A tyrosine near the end of the last helix is the landmark of this site on Daphnia dual specificity protein phosphatase 23. It sits between two leucines, just before the chain's short tail. Here we follow a nanobody against that surface through a series of substitutions. Every structure and outcome is computed rather than measured, so the rankings reflect predicted binding.

The target: MDSSTPRNFSWLEDGKIAALAFPEKREDLEFLANQGIRYLVTLTKELKPRVEEVPALIGINICVDDYCTFTLEQVQQFISICEKALEKKEGIAVHCRAGIGRTGTLLACYLVRFKQLKPEEAILHVRTARPHSIETVEQEKTVADYFKFLYLEQAC

The starting nanobody: QWQLVESGGGLVQAGGSLRLSCTASGFTVSENPTGWYRQTAGNEREWVAWILKTGFTYYADSVKGRFTISRDNAKNTVYLQMNSLKPEDTAVYYCAALDLGLGGSRRKFYWGQGTPVTVSS

In silico complex, binder last:
Amino acid sequence: MDSSTPRNFSWLEDGKIAALAFPEKREDLEFLANQGIRYLVTLTKELKPRVEEVPALIGINICVDDYCTFTLEQVQQFISICEKALEKKEGIAVHCRAGIGRTGTLLACYLVRFKQLKPEEAILHVRTARPHSIETVEQEKTVADYFKFLYLEQAC
Amino acid sequence: QWQLVESGGGLVQAGGSLRLSCTASGFTVSENPTGWYRQTAGNEREWVAWILKTGFTYYADSVKGRFTISRDNAKNTVYLQMNSLKPEDTAVYYCAALDLGLGGSRRKFYWGQGTPVTVSS
């Protein structure tokens, strides 16, 4: 039988980017490494997984409070990590507490950047794949603001 | 290496139509966001339209319903069909392409030389 798949784990894009709820056990972290995930992006301020227990993983913190959203700089930081991972053909996992609000927001930004979806389509895609994702109007606005920055703002 | 060459600008009366063309080299319009900006004297360039690799098209509110962007992948060319032109559409129109390649933290724009469009009353 499948051993313990981490709570709310799924691939948004197979082998490239996955999401999950807070990985509470070492076995959760080992599962991620065994799936070919190299980068674990932690969005929680209140708790941190013990990523150092699994040397195959690189832990990165982009921390925000629950039900809050990200600055443009934080979104760009996340996207930069995704760019590096994709170039090396290594996987990324993103998590918050439940793996839906904060996590879903950055997943939608990933789709805007790498699949060139408009904000509404990116949000719909994430919500279809991961029900209840993207919990606040401010989180939705972050996806729209990232699209505007990426495609619509003046080049200087 | 990436180059964009516009053509098709000119003088047209209000209510008229023009079609702009932009031929790309050094990249493919099928894989990279390609589109149009415009600029009036003393102002920043204003986004007009994009066509993304998915084929989806996006327009500024000021041109929705009047302008249509399209592309011909075999000719590596994008077009802007401008209908129902108004004096406020008068601008230099620039073809733009966006390099979103891996390994960059910032987007990089490439521009054509611009093609002037004047809409007279």
């Amino acid at each position: 039988m499948d051993s313990s798949t981490p709570r709310n784990f799924s691939w948004l894009e197979d082998g490239k980017i996955a999401a999950l709820a807070f990985p509470e056990k070492r076995e959760d972290l080992e599962f991620l490494a065994n799936q070919g995930i190299r980068y674990l992006v932690t969005l929680t301020k209140e708790l941190k997984p013990r990523v150092e227990e699994v040397p195959a993983l690189i832990g990165i913190n982009i921390c925000v409070d629950d039900y809050c959203t990200f600055t443009l700089e934080q979104v760009q930081q996340f996207i930069s990590i995704c760019e590096k991972a994709l170039e090396k053909k290594e996987g990324i996992a993103v998590h918050c507490r439940a793996g839906i609000g904060r996590t879903g927001t950055l997943l939608a930004c990933y789709l805007v950047r790498f699949k060139q979806l408009k904000p509404e389509e990116a949000i719909l895609h994430v919500r279809t794949a991961r029900p209840h994702s993207i919990e606040t109007v401010e989180q939705e606005k972050t996806v729209a603001d990232y699209f505007k920055f990426l495609y619509l703002e003046q080049a200087c | 290496q990436w180059q964009l060459v516009e053509s098709g600008g000119g003088l047209v009366q209000a209510g008229g139509s023009l079609r702009l063309s932009c031929t790309a080299s050094g990249f493919t319009v099928s894989e990279n966001p390609t589109g149009w900006y415009r600029q009036t004297a003393g102002n920043e360039r204003e986004w007009v339209a994009w066509i993304l690799k998915t084929g989806f098209t996006y327009y500024a509110d000021s041109v929705k319903g009047r302008f249509t962007i399209s592309r011909d992948n075999a000719k590596n060319t994008v077009y802007l069909q401008m209908n129902s032109l108004k004096p406020e559409d008068t601008a230099v129109y620039y073809c733009a392409a966006l390099d979103l390649g891996l390994g960059g933290s910032r987007r990089k724009f490439y521009w054509g030389q611009g093609t002037p469009v004047t809409v007279s009353s």

Numbering runs sequentially along each chain, without an antibody scheme. The landmark is target Tyr151, surrounded by the binder's Pro33 in CDR1, Leu52 in CDR2, and Leu98 and Leu100 in CDR3. CDR2 also covers the target loop from Gln116 to Lys118, while CDR3 and the framework meet the tail. This design is the current lead until a variant outranks it.

The first variant changes Leu102 to Ile and Arg107 to Lys, both in CDR3, and ranks about the same. Ile102 only grazes target Glu83, where leucine packed. Lys107 keeps arginine's hydrogen bonds to the backbone of target Phe149, Leu150 and Glu153. Helix ends expose carbonyl oxygens, which probably suit either long, positive side chain. Neither substitution is kept.

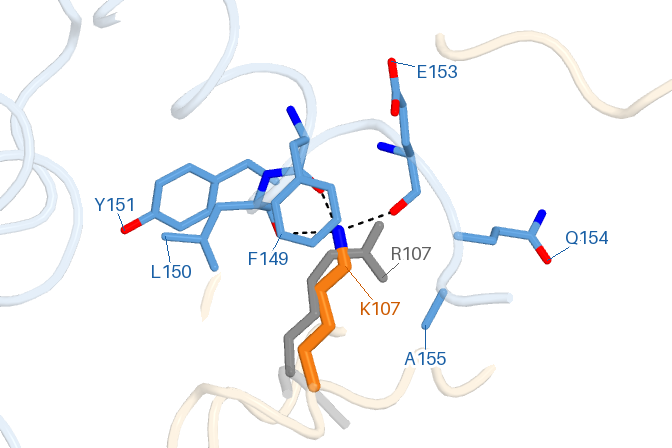
Arg107 to Lys near target Phe149, Leu150 and Glu153, with the old side chain gray, the new one orange and target residues blue. These views use one predicted model apiece and draw its polar contacts as dashes; the text follows the consensus of the predictions, so the two can differ.

Changing Leu100 to Asp and Arg107 to Thr makes the design rank far worse. It has no reliable pose, so only the old contacts guide us. Leu100 lay against target Arg113, Leu150 and Tyr151, where burying a carboxylate could be costly, and threonine is probably too short for arginine's hydrogen bonds. Either could be responsible.

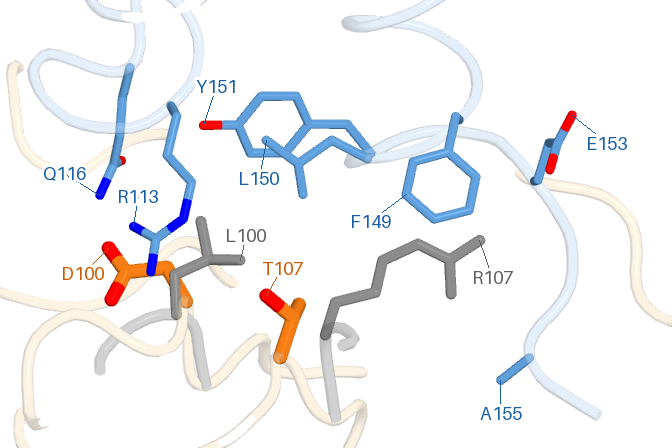
Leu100 to Asp and Arg107 to Thr, laid onto the earlier pose beside target Arg113, Leu150 and Tyr151.

In CDR2, Tyr58 to Asn also ranks far worse. The tyrosine packed against target Lys118 and Phe147 and hydrogen-bonded to the Lys118 backbone. The variant cannot be placed with confidence, but a small polar amide is plausibly a poor replacement for the ring's nonpolar surface.

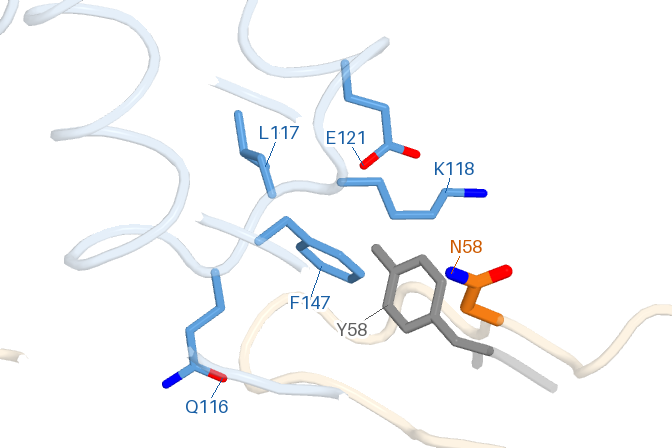
Tyr58 to Asn beside target Lys118 and Phe147.

Pairing Gly104 to Pro with Phe109 to Leu in CDR3 leaves the ranking essentially unchanged. Proline, like glycine, only brushes target Glu83, and Leu109 loses most of phenylalanine's contact with target Ala155. Elsewhere, CDR2 gains packing on target Phe147 and Lys118 while binder Leu100 loses it on Arg113, shifts that may offset each other.

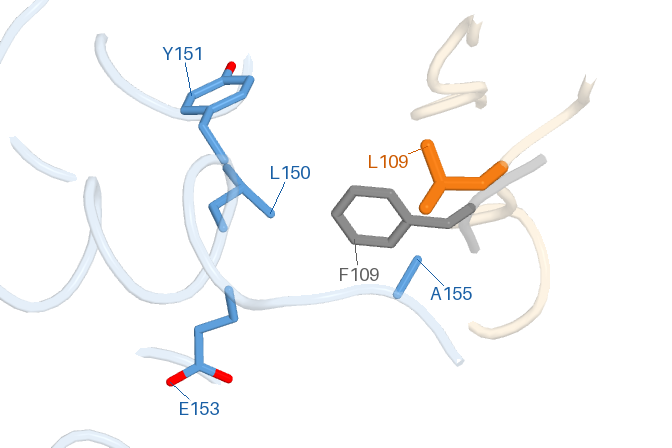
Phe109 to Leu near target Glu153 and Ala155.

Thr54 to Tyr in CDR2, again with Phe109 to Leu, comes out about level with the current lead. Tyr54 rests on target Lys115, which threonine hardly reached, and Leu109 now meets target Gln154 and Ala155. Binder Lys53, however, stops packing against target Gln116. The starting design stays.

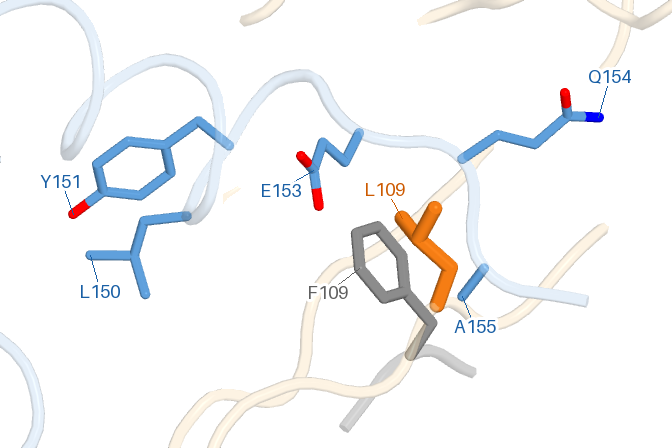
Phe109 to Leu beside target Gln154 and Ala155.

On its own, Phe109 to Tyr ranks worse. The new residue keeps the contact with target Ala155, adds Gln154 and hydrogen-bonds to the Glu153 backbone. These contacts do not explain the decline, a reminder that an extra hydrogen bond need not improve predicted binding.

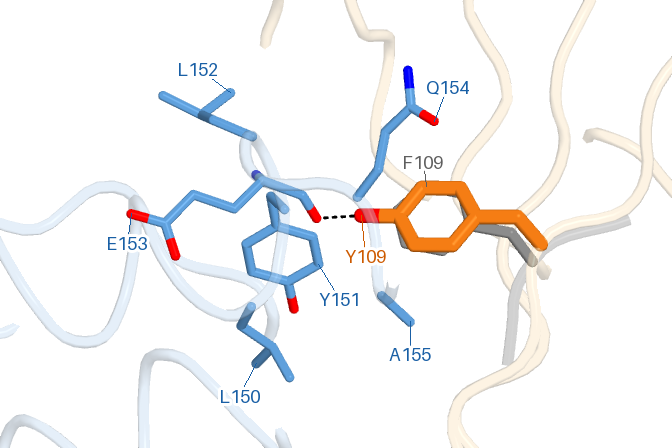
Phe109 to Tyr beside target Glu153, Gln154 and Ala155.

With Lys53 to Tyr in CDR2 and Leu102 to Tyr in CDR3, the design ranks far worse. Lys53 had packed against target Gln116 and bonded to it through its own backbone, while Leu102 leaned on target Glu83. No dependable pose emerges. A bulky ring may fit badly at either position, but the pair cannot tell us which.

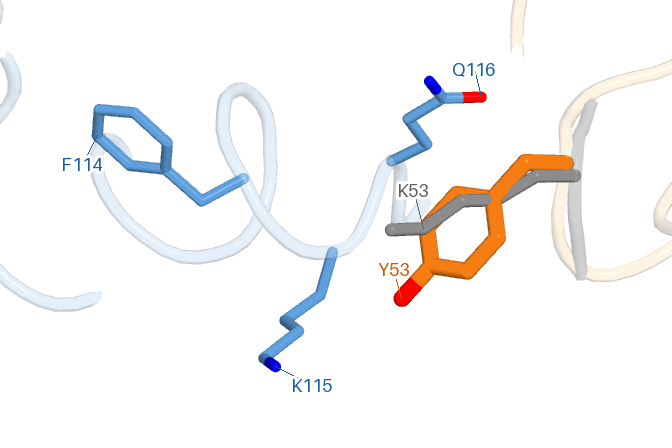
Lys53 to Tyr near target Phe114, Lys115 and Gln116.

Next come Tyr58 to Leu and Gly104 to His, which together rank better and give a new current lead. Leu58 gives up target Lys118 but holds Phe147, consistent with a need for nonpolar bulk that asparagine could not meet. His104 only skims target Glu83, and framework Tyr37 gains contact with target Ala155. The contacts offer no clear reason for the gain, and neither substitution can take sole credit.

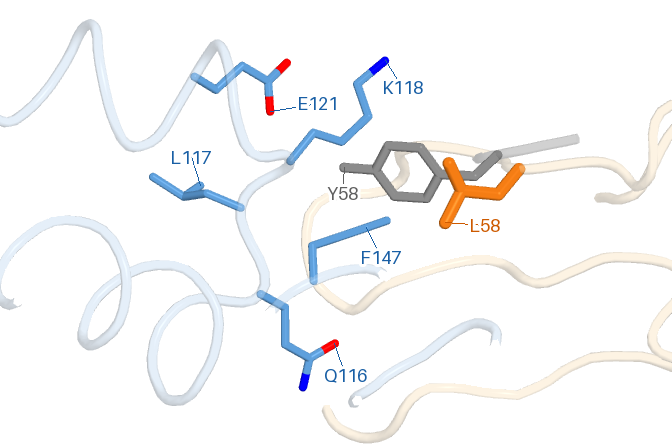
Tyr58 to Leu beside target Lys118 and Phe147.

From this lead, Leu102 to Phe with His104 to Gly ranks worse. Leu102 had shifted onto target Leu86, whereas Phe102 lies against Glu83. Gly104 bonds to that glutamate through its backbone, and binder Tyr37 leaves target Ala155. Trading a hydrophobic partner for a charged one may hurt, as may losing the histidine.

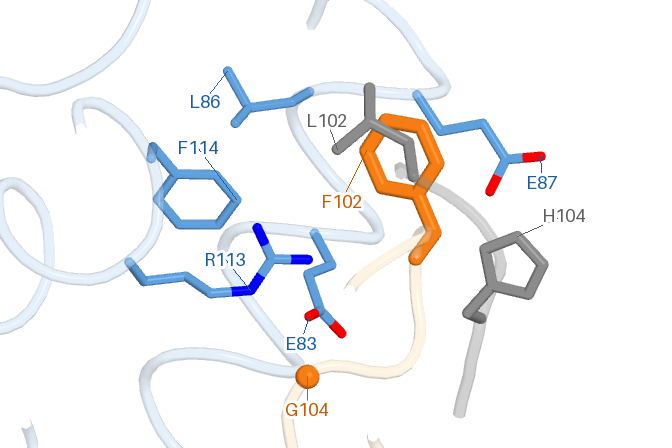
Leu102 to Phe and His104 to Gly near target Glu83 and Leu86.

The single substitution Leu100 to Tyr ranks far worse. Leucine sat among target Arg113, Leu150 and Tyr151, with its backbone bonded to Arg113, and the variant's placement is uncertain. Taken with the earlier aspartate variant, this suggests a space suited to a medium-sized nonpolar side chain.

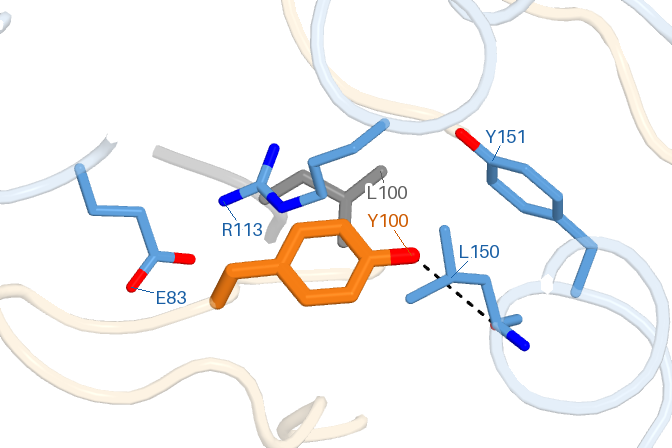
Leu100 to Tyr among target Arg113, Leu150 and Tyr151.

Thr54 to Tyr, now tried alone, ranks worse. The ring again settles on target Lys115, but binder Tyr37 loses its packing on target Ala155, as does binder Leu102 on target Leu86. The local gain may come at the expense of fit elsewhere.

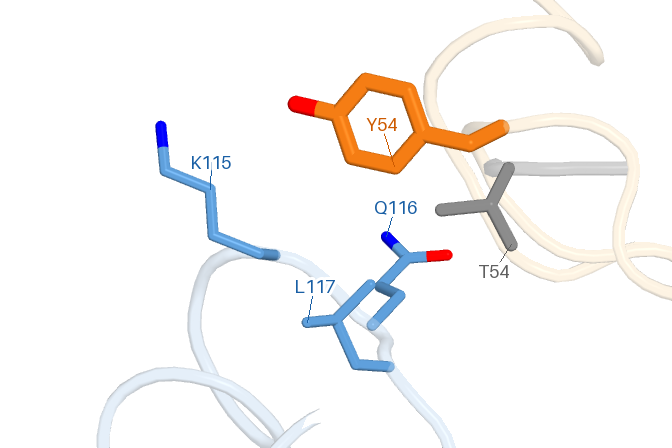
Thr54 to Tyr beside target Lys115, Gln116 and Leu117.

A variant combining Asn32 to Tyr in CDR1 with Leu102 to Ile ranks far worse. Position 32 scarcely reaches target Gln116 with either side chain, while Ile102 loses target Leu86 and finds no stable partner. That loss may contribute, though it hardly accounts for so large a drop.

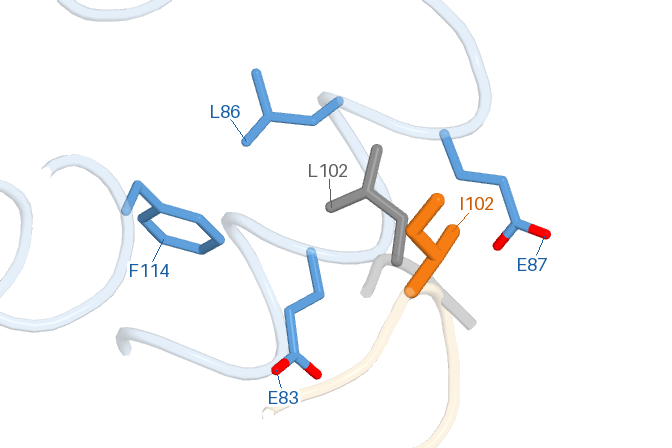
Leu102 to Ile near target Glu83, Leu86 and Glu87.

Changing Leu58 back to Tyr, together with Ser105 to Leu in CDR3, ranks better, and both are carried forward. Tyr58 again spans target Lys118 and Phe147. Leu105 packs against target Gln76, where serine had no lasting contact, and neighboring His104 now packs on Gln76 and bonds to its backbone. Binder Tyr37 trades target Ala155 for a bond to the Leu152 backbone, while binder Glu31 and Leu100 lose backbone hydrogen bonds. Leucine may help seat CDR3 against the Gln76 helix, although its effect is not isolated.

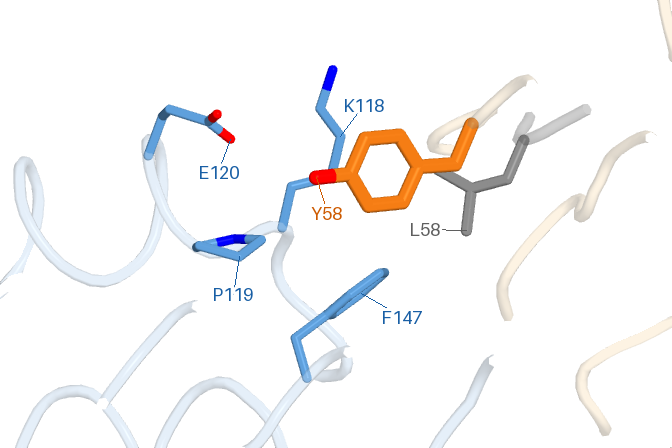
Leu58 to Tyr beside target Lys118 and Phe147.

On this background, Thr54 to Tyr ranks better and joins the current lead. Its ring packs against target Lys115, whose long aliphatic stem offers a suitable surface, and binder Tyr58 gains contact with target Leu117. The same substitution has now been neutral in a pair, harmful alone and helpful alone. Its value seems to depend on whether the rest of the interface can accommodate it without giving up contacts.

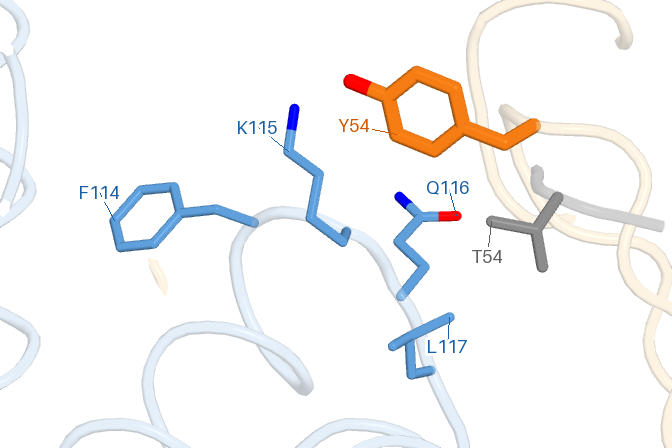
Thr54 to Tyr near target Phe114, Lys115 and Leu117.

Substituting Tyr54 to Leu and His104 to Ser gives a far worse ranking. Leu54 barely reaches target Lys115. His104 had packed among target Gln76, Ile79, Glu83 and Tyr146 within a hydrogen-bond network, whereas serine bonds only to Glu83. Binder Tyr58 also loses its bonds to the target backbone and its packing on Leu117. Some new packing appears nearby, but apparently too little to replace the rings, whose separate shares remain unknown.

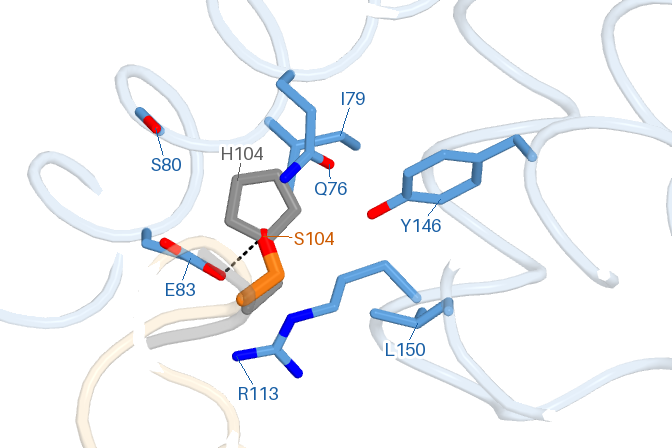
His104 to Ser among target Gln76, Ile79, Ser80, Glu83 and Tyr146.

The best design overall carries Thr54 to Tyr, Gly104 to His and Ser105 to Leu. It ranks far better than the start and has a confidently predicted interface.

Its sequence: QWQLVESGGGLVQAGGSLRLSCTASGFTVSENPTGWYRQTAGNEREWVAWILKYGFTYYADSVKGRFTISRDNAKNTVYLQMNSLKPEDTAVYYCAALDLGLGHLRRKFYWGQGTPVTVSS

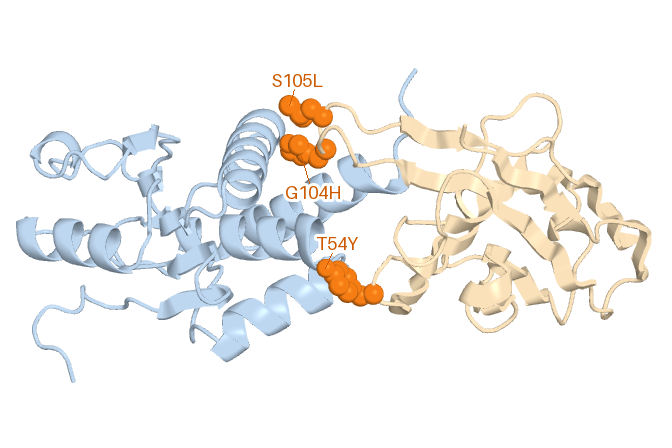
The final complex, with the target pale blue, the binder pale orange and side chains that differ from the start as orange spheres.

The predictions favor a binder that holds the end of the target's last helix and reaches onto the neighboring surfaces. At the center, binder Leu52 and Leu98 supply nonpolar packing for target Tyr151, and Trp47 does so for target Leu152. Binder Tyr37, Trp50 and a long positive side chain at 107 hydrogen-bond to the nearby backbone. Toward the target loop, position 58 favors tyrosine or leucine against target Phe147, and Tyr54 can cover target Lys115, though it helps only in the design that already has His104, Leu105 and Tyr58. In CDR3, the favored arrangement sets His104, able both to pack and to hydrogen-bond, between the target's Gln76 helix and Tyr146, with nonpolar Leu105 alongside.

The predictions disfavor asparagine at 58 and tyrosine at 100 or 109. Paired substitutions also suggest caution with an acid at 100, short side chains at 104 or 107, and aromatic rings at 32, 53 or 102. Above all, they favor judging each new contact by what happens to the rest of the interface.